# Fitting a minibinder to a basic patch on DnaA

How do you grip a surface covered in long, flexible, positively charged side chains? Carboxylates can pair with them, but must compete with water. Nonpolar groups can lie against them, provided the shapes match.

That is the problem posed by this arginine-rich site on a DnaA C-terminal domain-containing protein from Tianweitania sediminis, approached here with a 94-residue minibinder. Every structure and binding outcome below is computed, and none is measured.

Target sequence: MSQPAPPPAPVEVDAPPATRLPDRPKVTPIRTPAMATRQMIAEVAELYGCTFSEVVSDKRQRNIVDARHAAIRAVRTANPHMSLPEIGRIFNRDHSTIFHSLKQPVRAPRRRS

Starting binder: DEAIEELAEFAEELAEIDYEDGDYTDEEIADDGAEDAELFGEYSFGKLKDKEKAYKIALNFIELLKKNYPKASELITEKYKKKLKELYEKLKNQ

A model of the two together, with the target as the first chain:
């Protein structure tokens, strides 16, 4: 009995630059609200010694859970119009979990040298 | 009754921390647990009009913490139970 394997990670494009010419998207590098939010979460995660992926995962280690609560709070504070279900989609959680997370205090990282 | 189910969900979320062996002392776990239990107690008293029922639910949360963090359970109980009783006595006459 086996669970479906996770999909393979996308391979980084190994195209040599000299041979692939431009069907390049005409996008200037701008910070969208989604990119700003992801970066905020990653920055909070770093303070707690973990990663964006761990914060949005189902891991329950103390530092990751503390980071997750701090990140949810930061996102809510920075985006007061964003609904709880919308925040939940970012963190892969139901809106009720987000609601309960916002009731918890933000805890400082405890794992110091 | 729907509030009671919501409180049960919150209690489970608070008590789901995975303390890896050797990374945290029993006192660190107990300090976290006591803070979580105080938070849950305050939340349950704010959520339910029946303060006696809220107190009973907050006491049941201590049992969940003792199940999940057995090495720290006596310290959690000591740090929290007196404060919960004081909160209940303050609020039961509302």
């Amino acid at each position: 009995m086996s669970q479906p394997a996770p999909p393979p990670a996308p391979v980084e494009v190994d195209a040599p630059p000299a041979t692939r010419l431009p069907d390049r998207p005409k996008v200037t590098p701008i910070r969208t609200p989604a990119m700003a939010t992801r970066q905020m979460i990653a920055e909070v995660a770093e303070l707690y010694g973990c990663t964006f992926s761990e914060v949005v995962s189902d891991k329950r280690q103390r530092n990751i859970v503390d980071a997750r609560h701090a990140a949810i709070r930061a996102v809510r504070t920075a985006n007061p119009h964003m609904s709880l279900p919308e925040i939940g989609r970012i963190f892969n959680r139901d809106h009720s979990t987000i609601f309960h997370s916002l009731k918890q205090p933000v805890r400082a990282p405890r794992r110091r040298s | 009754d729907e509030a009671i189910e919501e409180l049960a969900e919150f209690a489970e979320e608070l008590a789901e921390i995975d303390y890896e062996d050797g990374d945290y002392t029993d006192e660190e776990i107990a300090d976290d647990g006591a803070e979580d239990a105080e938070l849950f107690g305050e939340y349950s008293f704010g959520k339910l009009k029946d303060k006696e029922k809220a107190y009973k639910i907050a006491l049941n949360f201590i049992e969940l913490l003792k199940k999940n963090y057995p090495k720290a359970s006596e310290l959690i109980t000591e740090k929290y139970k007196k404060k919960l009783k004081e909160l209940y006595e303050k609020l039961k006459n509302q």

Each mutant is built on the current lead and compared with it. Replaced residues always belong to the binder.

## The faces of helices 1 and 2

Q: In helix 2, Glu28 grazes target Arg110 and Glu35 forms a salt bridge with Arg107. Do leucine in place of Glu28 and tryptophan in place of Glu35 make the binder stick better?

A: No, predicted binding is worse, with no reliable pose. Removing two negative charges beside arginines is a plausible cause.

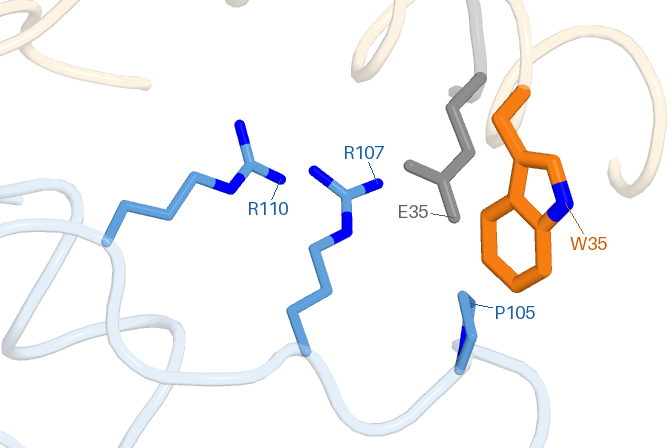
Tryptophan (orange) in place of Glu35 (gray), overlaid on the earlier pose near target Pro105, Arg107 and Arg110 (blue). In every panel, a dashed line is a polar contact in that particular model; only those that persist from model to model count as bonds in the text.

Q: Phe10 in helix 1 rests against target His100 and Gln104. Is methionine in place of Phe10 a gain-of-binding replacement?

A: No, it is predicted to lose binding. The pose becomes uncertain, so contacts offer no explanation.

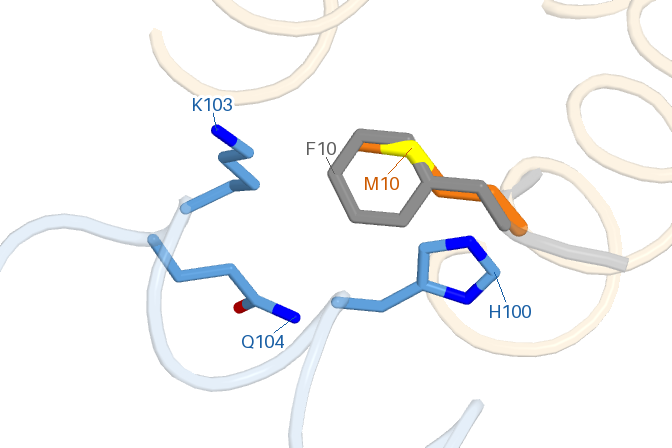
Methionine in place of Phe10, overlaid on the earlier pose near target His100, Lys103 and Gln104.

Q: Leu39 in helix 2 also touches target Gln104. Does tryptophan in place of Leu39, together with methionine in place of Phe10, destabilize the complex?

A: No, the modelled association becomes more stable, and this mutant becomes the current lead. Met10 touches target His100, while Trp39 spans Lys103, Gln104 and Pro105. Since methionine alone does worse, the broad indole ring probably drives the gain.

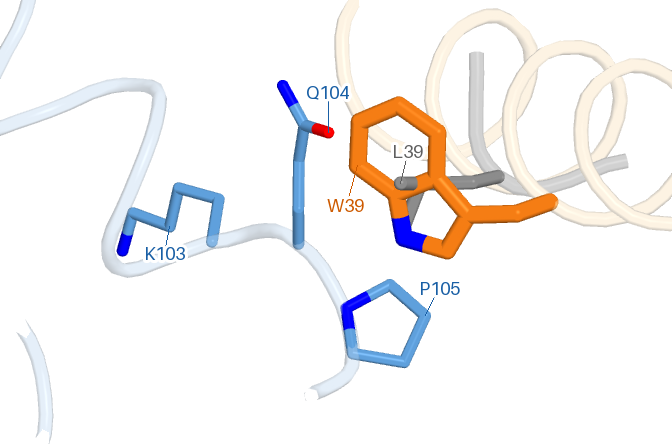
Tryptophan in place of Leu39, beside target Lys103, Gln104 and Pro105.

## Around helix 2

Q: Loop residue Asp18 makes backbone hydrogen bonds with target Arg60 and Arg62, and Asp32 in helix 2 pairs with Arg107 and Arg110. Do lysine in place of Asp18 and glutamine in place of Asp32 help?

A: No, predicted binding is far worse, and no convincing pose emerges. Losing two acids and adding a positive charge likely suits these arginines poorly.

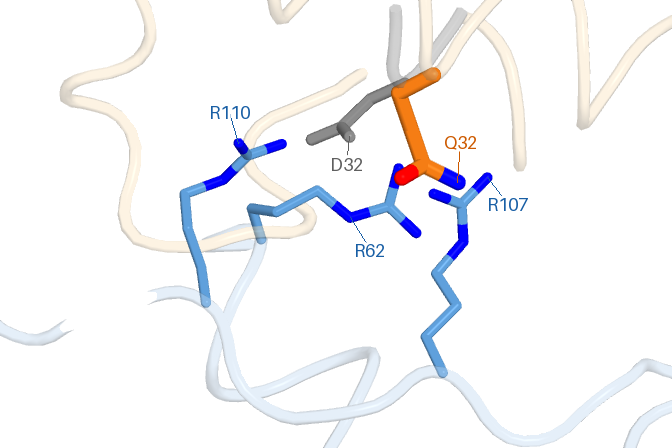
Glutamine in place of Asp32, overlaid on the earlier pose near target Arg62, Arg107 and Arg110.

Q: Loop residue Tyr24 lies against target Arg62 and Arg110, both also contacted by Asp32. Do asparagine in place of Tyr24 and lysine in place of Asp32 gain binding?

A: No, the predicted loss is large, with no dependable pose. Charge repulsion, the missing ring or both could be responsible.

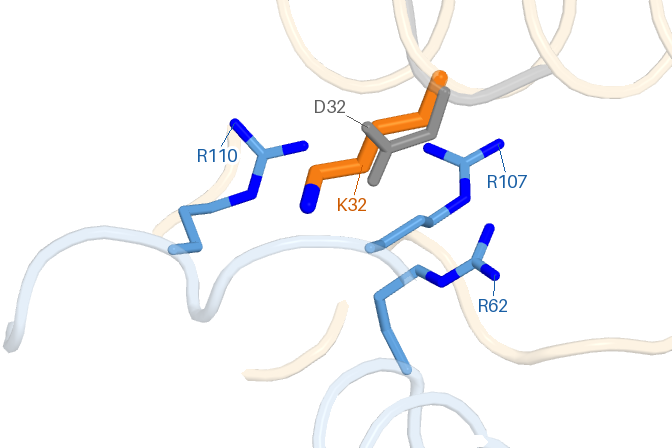
Lysine in place of Asp32, overlaid on the earlier pose near target Arg62, Arg107 and Arg110.

Q: Trp39 covers target Lys103 to Pro105, while Lys66 in helix 3 has no lasting contact. Do leucine in place of Trp39 and arginine in place of Lys66 weaken the association?

A: Yes, it is predicted to be far less stable, and the pose is unresolved. The lost indole is the likelier cause, though this pair cannot establish that.

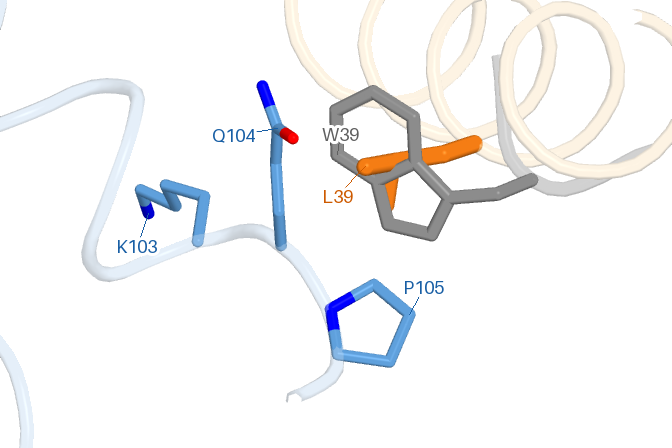
Leucine in place of Trp39, with target Lys103, Gln104 and Pro105.

Q: Tyr43 in helix 2 leans on target Lys103. Does serine in place of Tyr43 tighten the grip?

A: No, computed binding is much worse. Serine makes no steady contact, and binder Lys47 now sits near target Lys103. The ring probably gives that lysine a surface to rest on.

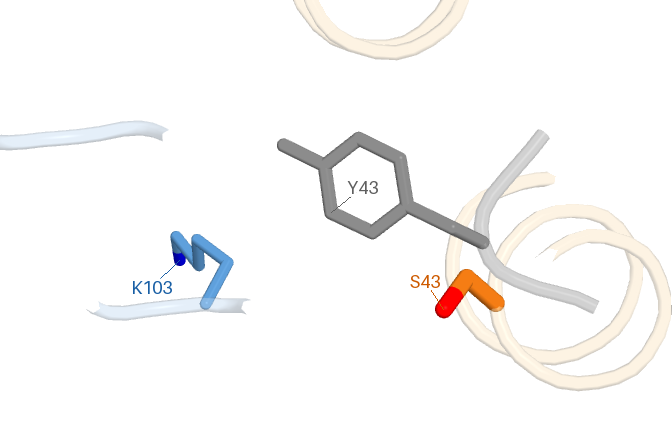
Serine in place of Tyr43, near target Lys103.

## Helix 1 and the following loop

Q: Leu14 in helix 1 brushes target Gln104, and loop residue Glu16 hydrogen-bonds to Arg60 through the backbone. Do methionine in place of Leu14 and aspartate in place of Glu16 gain binding?

A: Yes, a gain is predicted, and both enter the current lead. Met14 settles against target Gln104, and Asp16 adds packing and a salt bridge with Arg60. The shorter acid seems better positioned, but either replacement could account for the improvement.

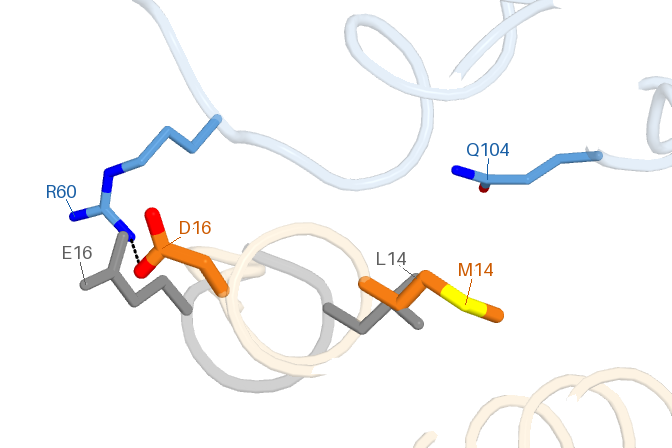
Aspartate in place of Glu16 and methionine in place of Leu14, with target Arg60 and Gln104.

Q: Glu9 in helix 1 skims target His100, and loop residue Asp23 has no steady partner. Do tyrosine in place of Glu9 and glutamate in place of Asp23 destabilize the complex?

A: No, predicted stability is about the same, so the current lead stays. Tyr9 hydrogen-bonds to target Thr97 and touches His100, while Glu23 remains unengaged. Binder Glu13 loses its hydrogen bond to His100, so gains and losses may cancel.

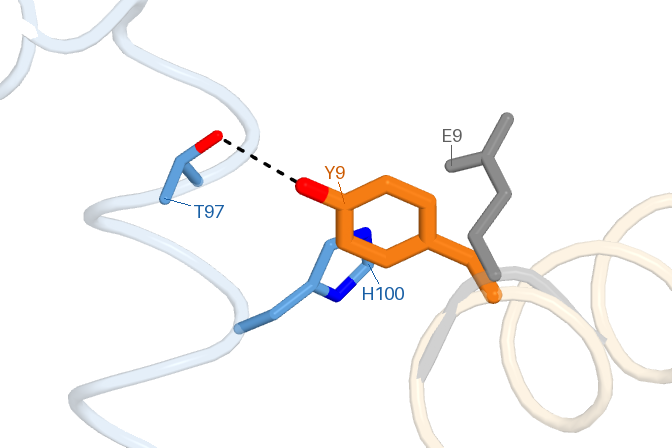
Tyrosine in place of Glu9, beside target Thr97 and His100.

Q: Asp16 pairs with target Arg60. Does leucine in place of Asp16 improve the hold?

A: No, predicted binding is worse. The backbone hydrogen bond survives, but the salt bridge and packing disappear, suggesting that the carboxylate itself contributes.

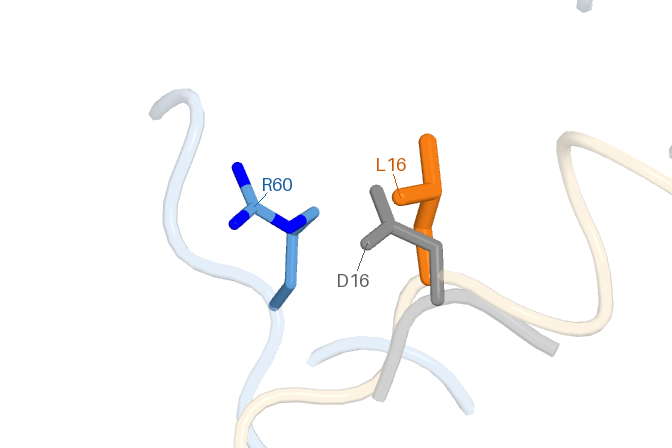
Leucine in place of Asp16, beside target Arg60.

Q: Met14 rests on target Gln104, while Asp23 is unpartnered. Are serine in place of Met14 and alanine in place of Asp23 a gain for binding?

A: No, the model shows a large loss. Ser14 hardly reaches target Gln104, and Ala23 makes no steady contact. Lost packing is a likely reason, though the missing charge may also matter.

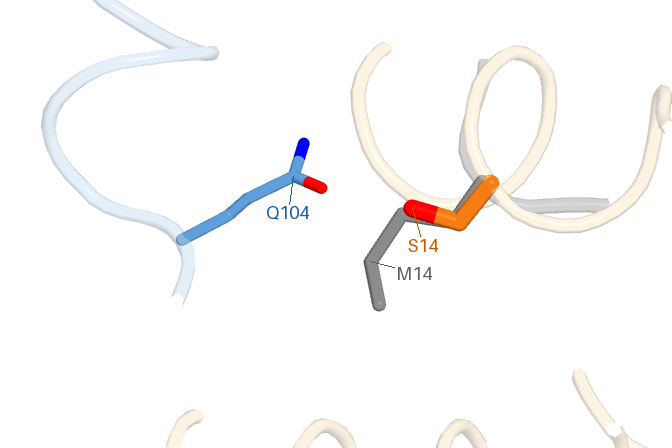
Serine in place of Met14, near target Gln104.

Q: Glu13 in helix 1 hydrogen-bonds to target His100, and loop residue Ile17 nestles against Arg62 and Val65. Do asparagine in place of Glu13 and methionine in place of Ile17 loosen the association?

A: Yes, it is predicted to be much less stable. Met17 keeps both partners, but Asn13 loses target His100 and only grazes Thr97. That points tentatively to the shorter, uncharged asparagine.

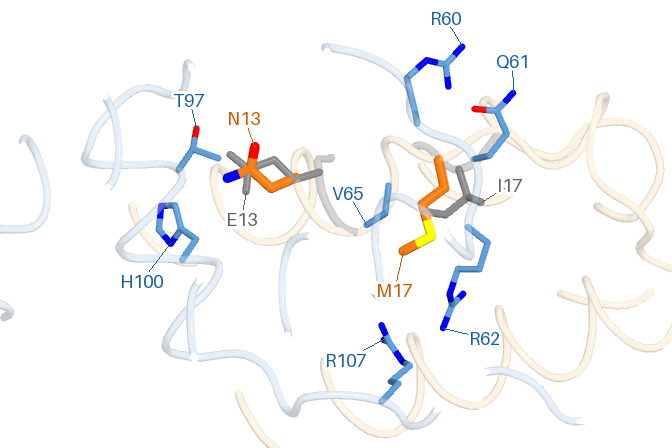
Methionine in place of Ile17 and asparagine in place of Glu13, with target residues including Arg62, Val65, Thr97 and His100.

## Across the helices and loop

Q: Met10 touches target His100, and Asp36 in helix 2 bridges Arg62 and Arg107. Do leucine in place of Met10 and glutamine in place of Asp36 help the binder stick?

A: No, predicted binding is far worse, without a trustworthy pose. An amide cannot form those salt bridges, although leucine may share the blame.

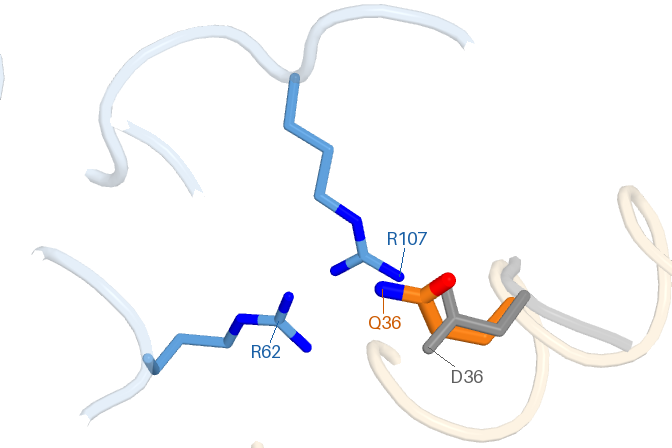
Glutamine in place of Asp36, overlaid on the earlier pose near target Arg62 and Arg107.

Q: Asp16 pairs with target Arg60, and Glu28 grazes Arg110. Do glutamate in place of Asp16 and phenylalanine in place of Glu28 gain binding?

A: No, they bring a large predicted loss. Glu16 keeps only the backbone bond, Phe28 finds no steady partner, and binder Tyr24 slips off target Arg62 and Arg110. Both the acid's length and the lost charge could matter.

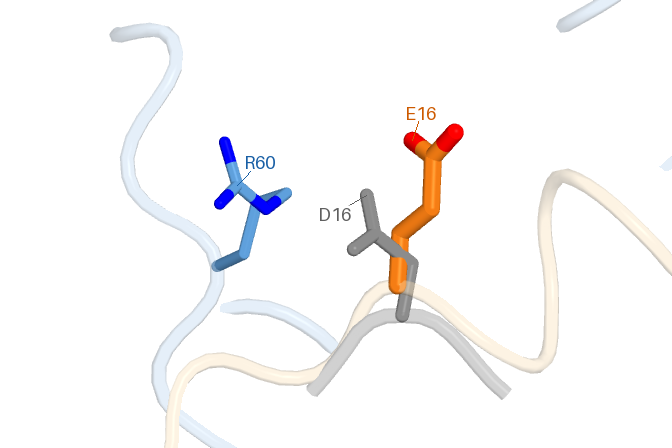
Glutamate in place of Asp16, beside target Arg60.

Q: Ile76 in helix 4 makes no lasting target contact. Does leucine in place of Ile76 destabilize the complex?

A: No, the predicted association is more stable, and this becomes the current lead. Leu76 also stays clear of the target, so contacts do not explain the gain. Leucine's greater preference for helices might steady the fold.

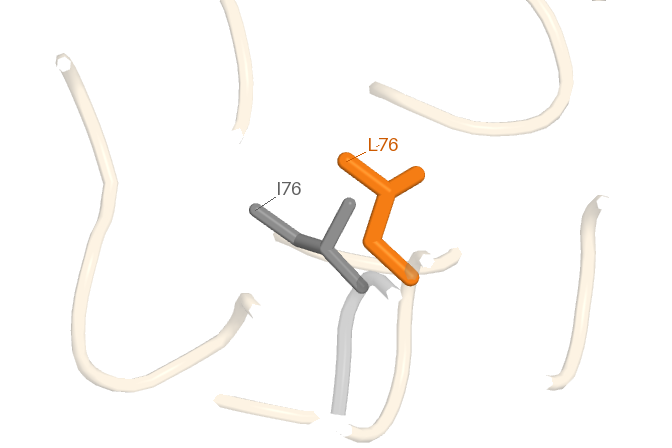
Leucine in place of Ile76, with no target residue close enough to draw.

Q: Glu35 pairs with target Arg107, and Tyr43 supports Lys103. Do leucine in place of Glu35 and leucine in place of Tyr43 improve binding?

A: No, modelled binding is far worse. Leu35 scarcely meets target Arg107, and Leu43 has no steady contact. A greasy side chain apparently cannot cover both jobs.

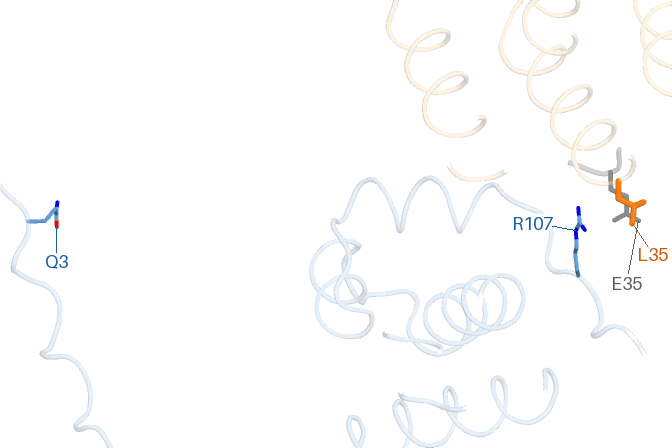
Leucine in place of Glu35, with target Gln3 and Arg107.

Q: Trp39 spans target Lys103 to Pro105. Is leucine in place of Trp39, by itself, a gain-of-binding replacement?

A: No, the predicted loss is large. Leu39 touches target Pro105 and Arg107 but gives up Lys103 and Gln104. This isolates tryptophan's value, which probably lies in its breadth.

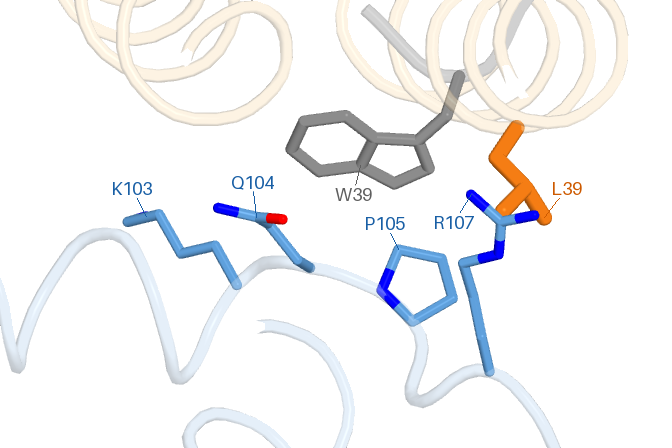
Leucine in place of Trp39, near target Lys103, Gln104, Pro105 and Arg107.

Q: Glu6 in helix 1 brushes target Phe99 and His100, while Asp23 lacks a steady partner. Do tyrosine in place of Glu6 and proline in place of Asp23 weaken the association?

A: Yes, it is predicted to be far less stable. Tyr6 lies against both target rings and Pro23 gains a backbone hydrogen bond to Arg112, so the new contacts do not explain it. Two lost acids or a strained loop might.

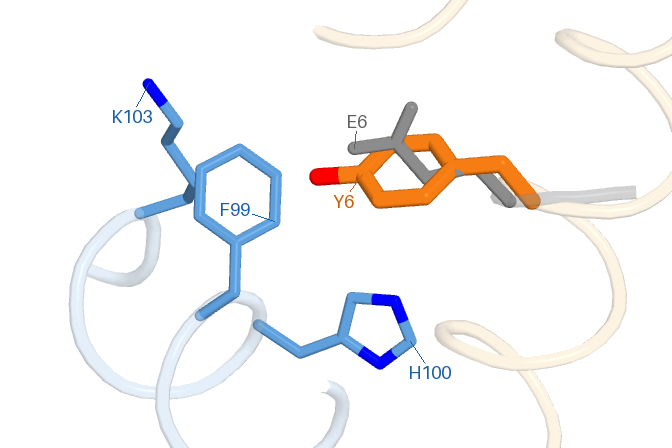
Tyrosine in place of Glu6, with the old binder overlaid on the new pose near target Phe99, His100 and Lys103.

## What this target wants

The best design carries Met10, Met14, Asp16, Trp39 and Leu76. Its predicted binding is far better than the starting binder's, with a confidently modelled interface.

Final binder: DEAIEELAEMAEEMADIDYEDGDYTDEEIADDGAEDAEWFGEYSFGKLKDKEKAYKIALNFIELLKKNYPKASELLTEKYKKKLKELYEKLKNQ

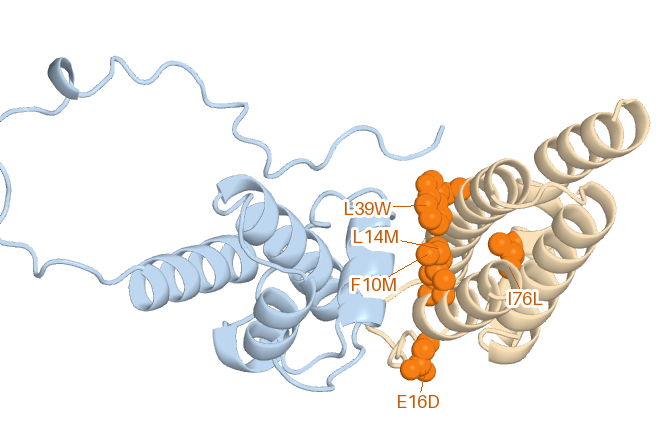
The final complex, with the target pale blue, the binder pale orange and the changed side chains as orange spheres.

The predictions favor acids facing the target's arginines: binder Asp16 at Arg60, Asp36 at Arg62 and Arg107, Glu35 at Arg107, Asp32 at Arg107 and Arg110, and Glu28 at Arg110. Only Asp16 is tested alone, so the others rest on paired replacements.

They also favor broad rings, Trp39 and Tyr43, over the target's Lys103 to Pro105 stretch. Beside these, binder Met10 and Met14 supply packing, and Glu13 hydrogen-bonds to target Thr97 and His100. In the loop, Ile17, Tyr19 and Tyr24 surround target Arg62. Away from the interface, leucine is preferred to isoleucine at binder position 76.

The predictions argue against neutralizing or reversing the interface acids, shrinking the aromatics at positions 39 and 43, or assuming that an extra contact means a better binder.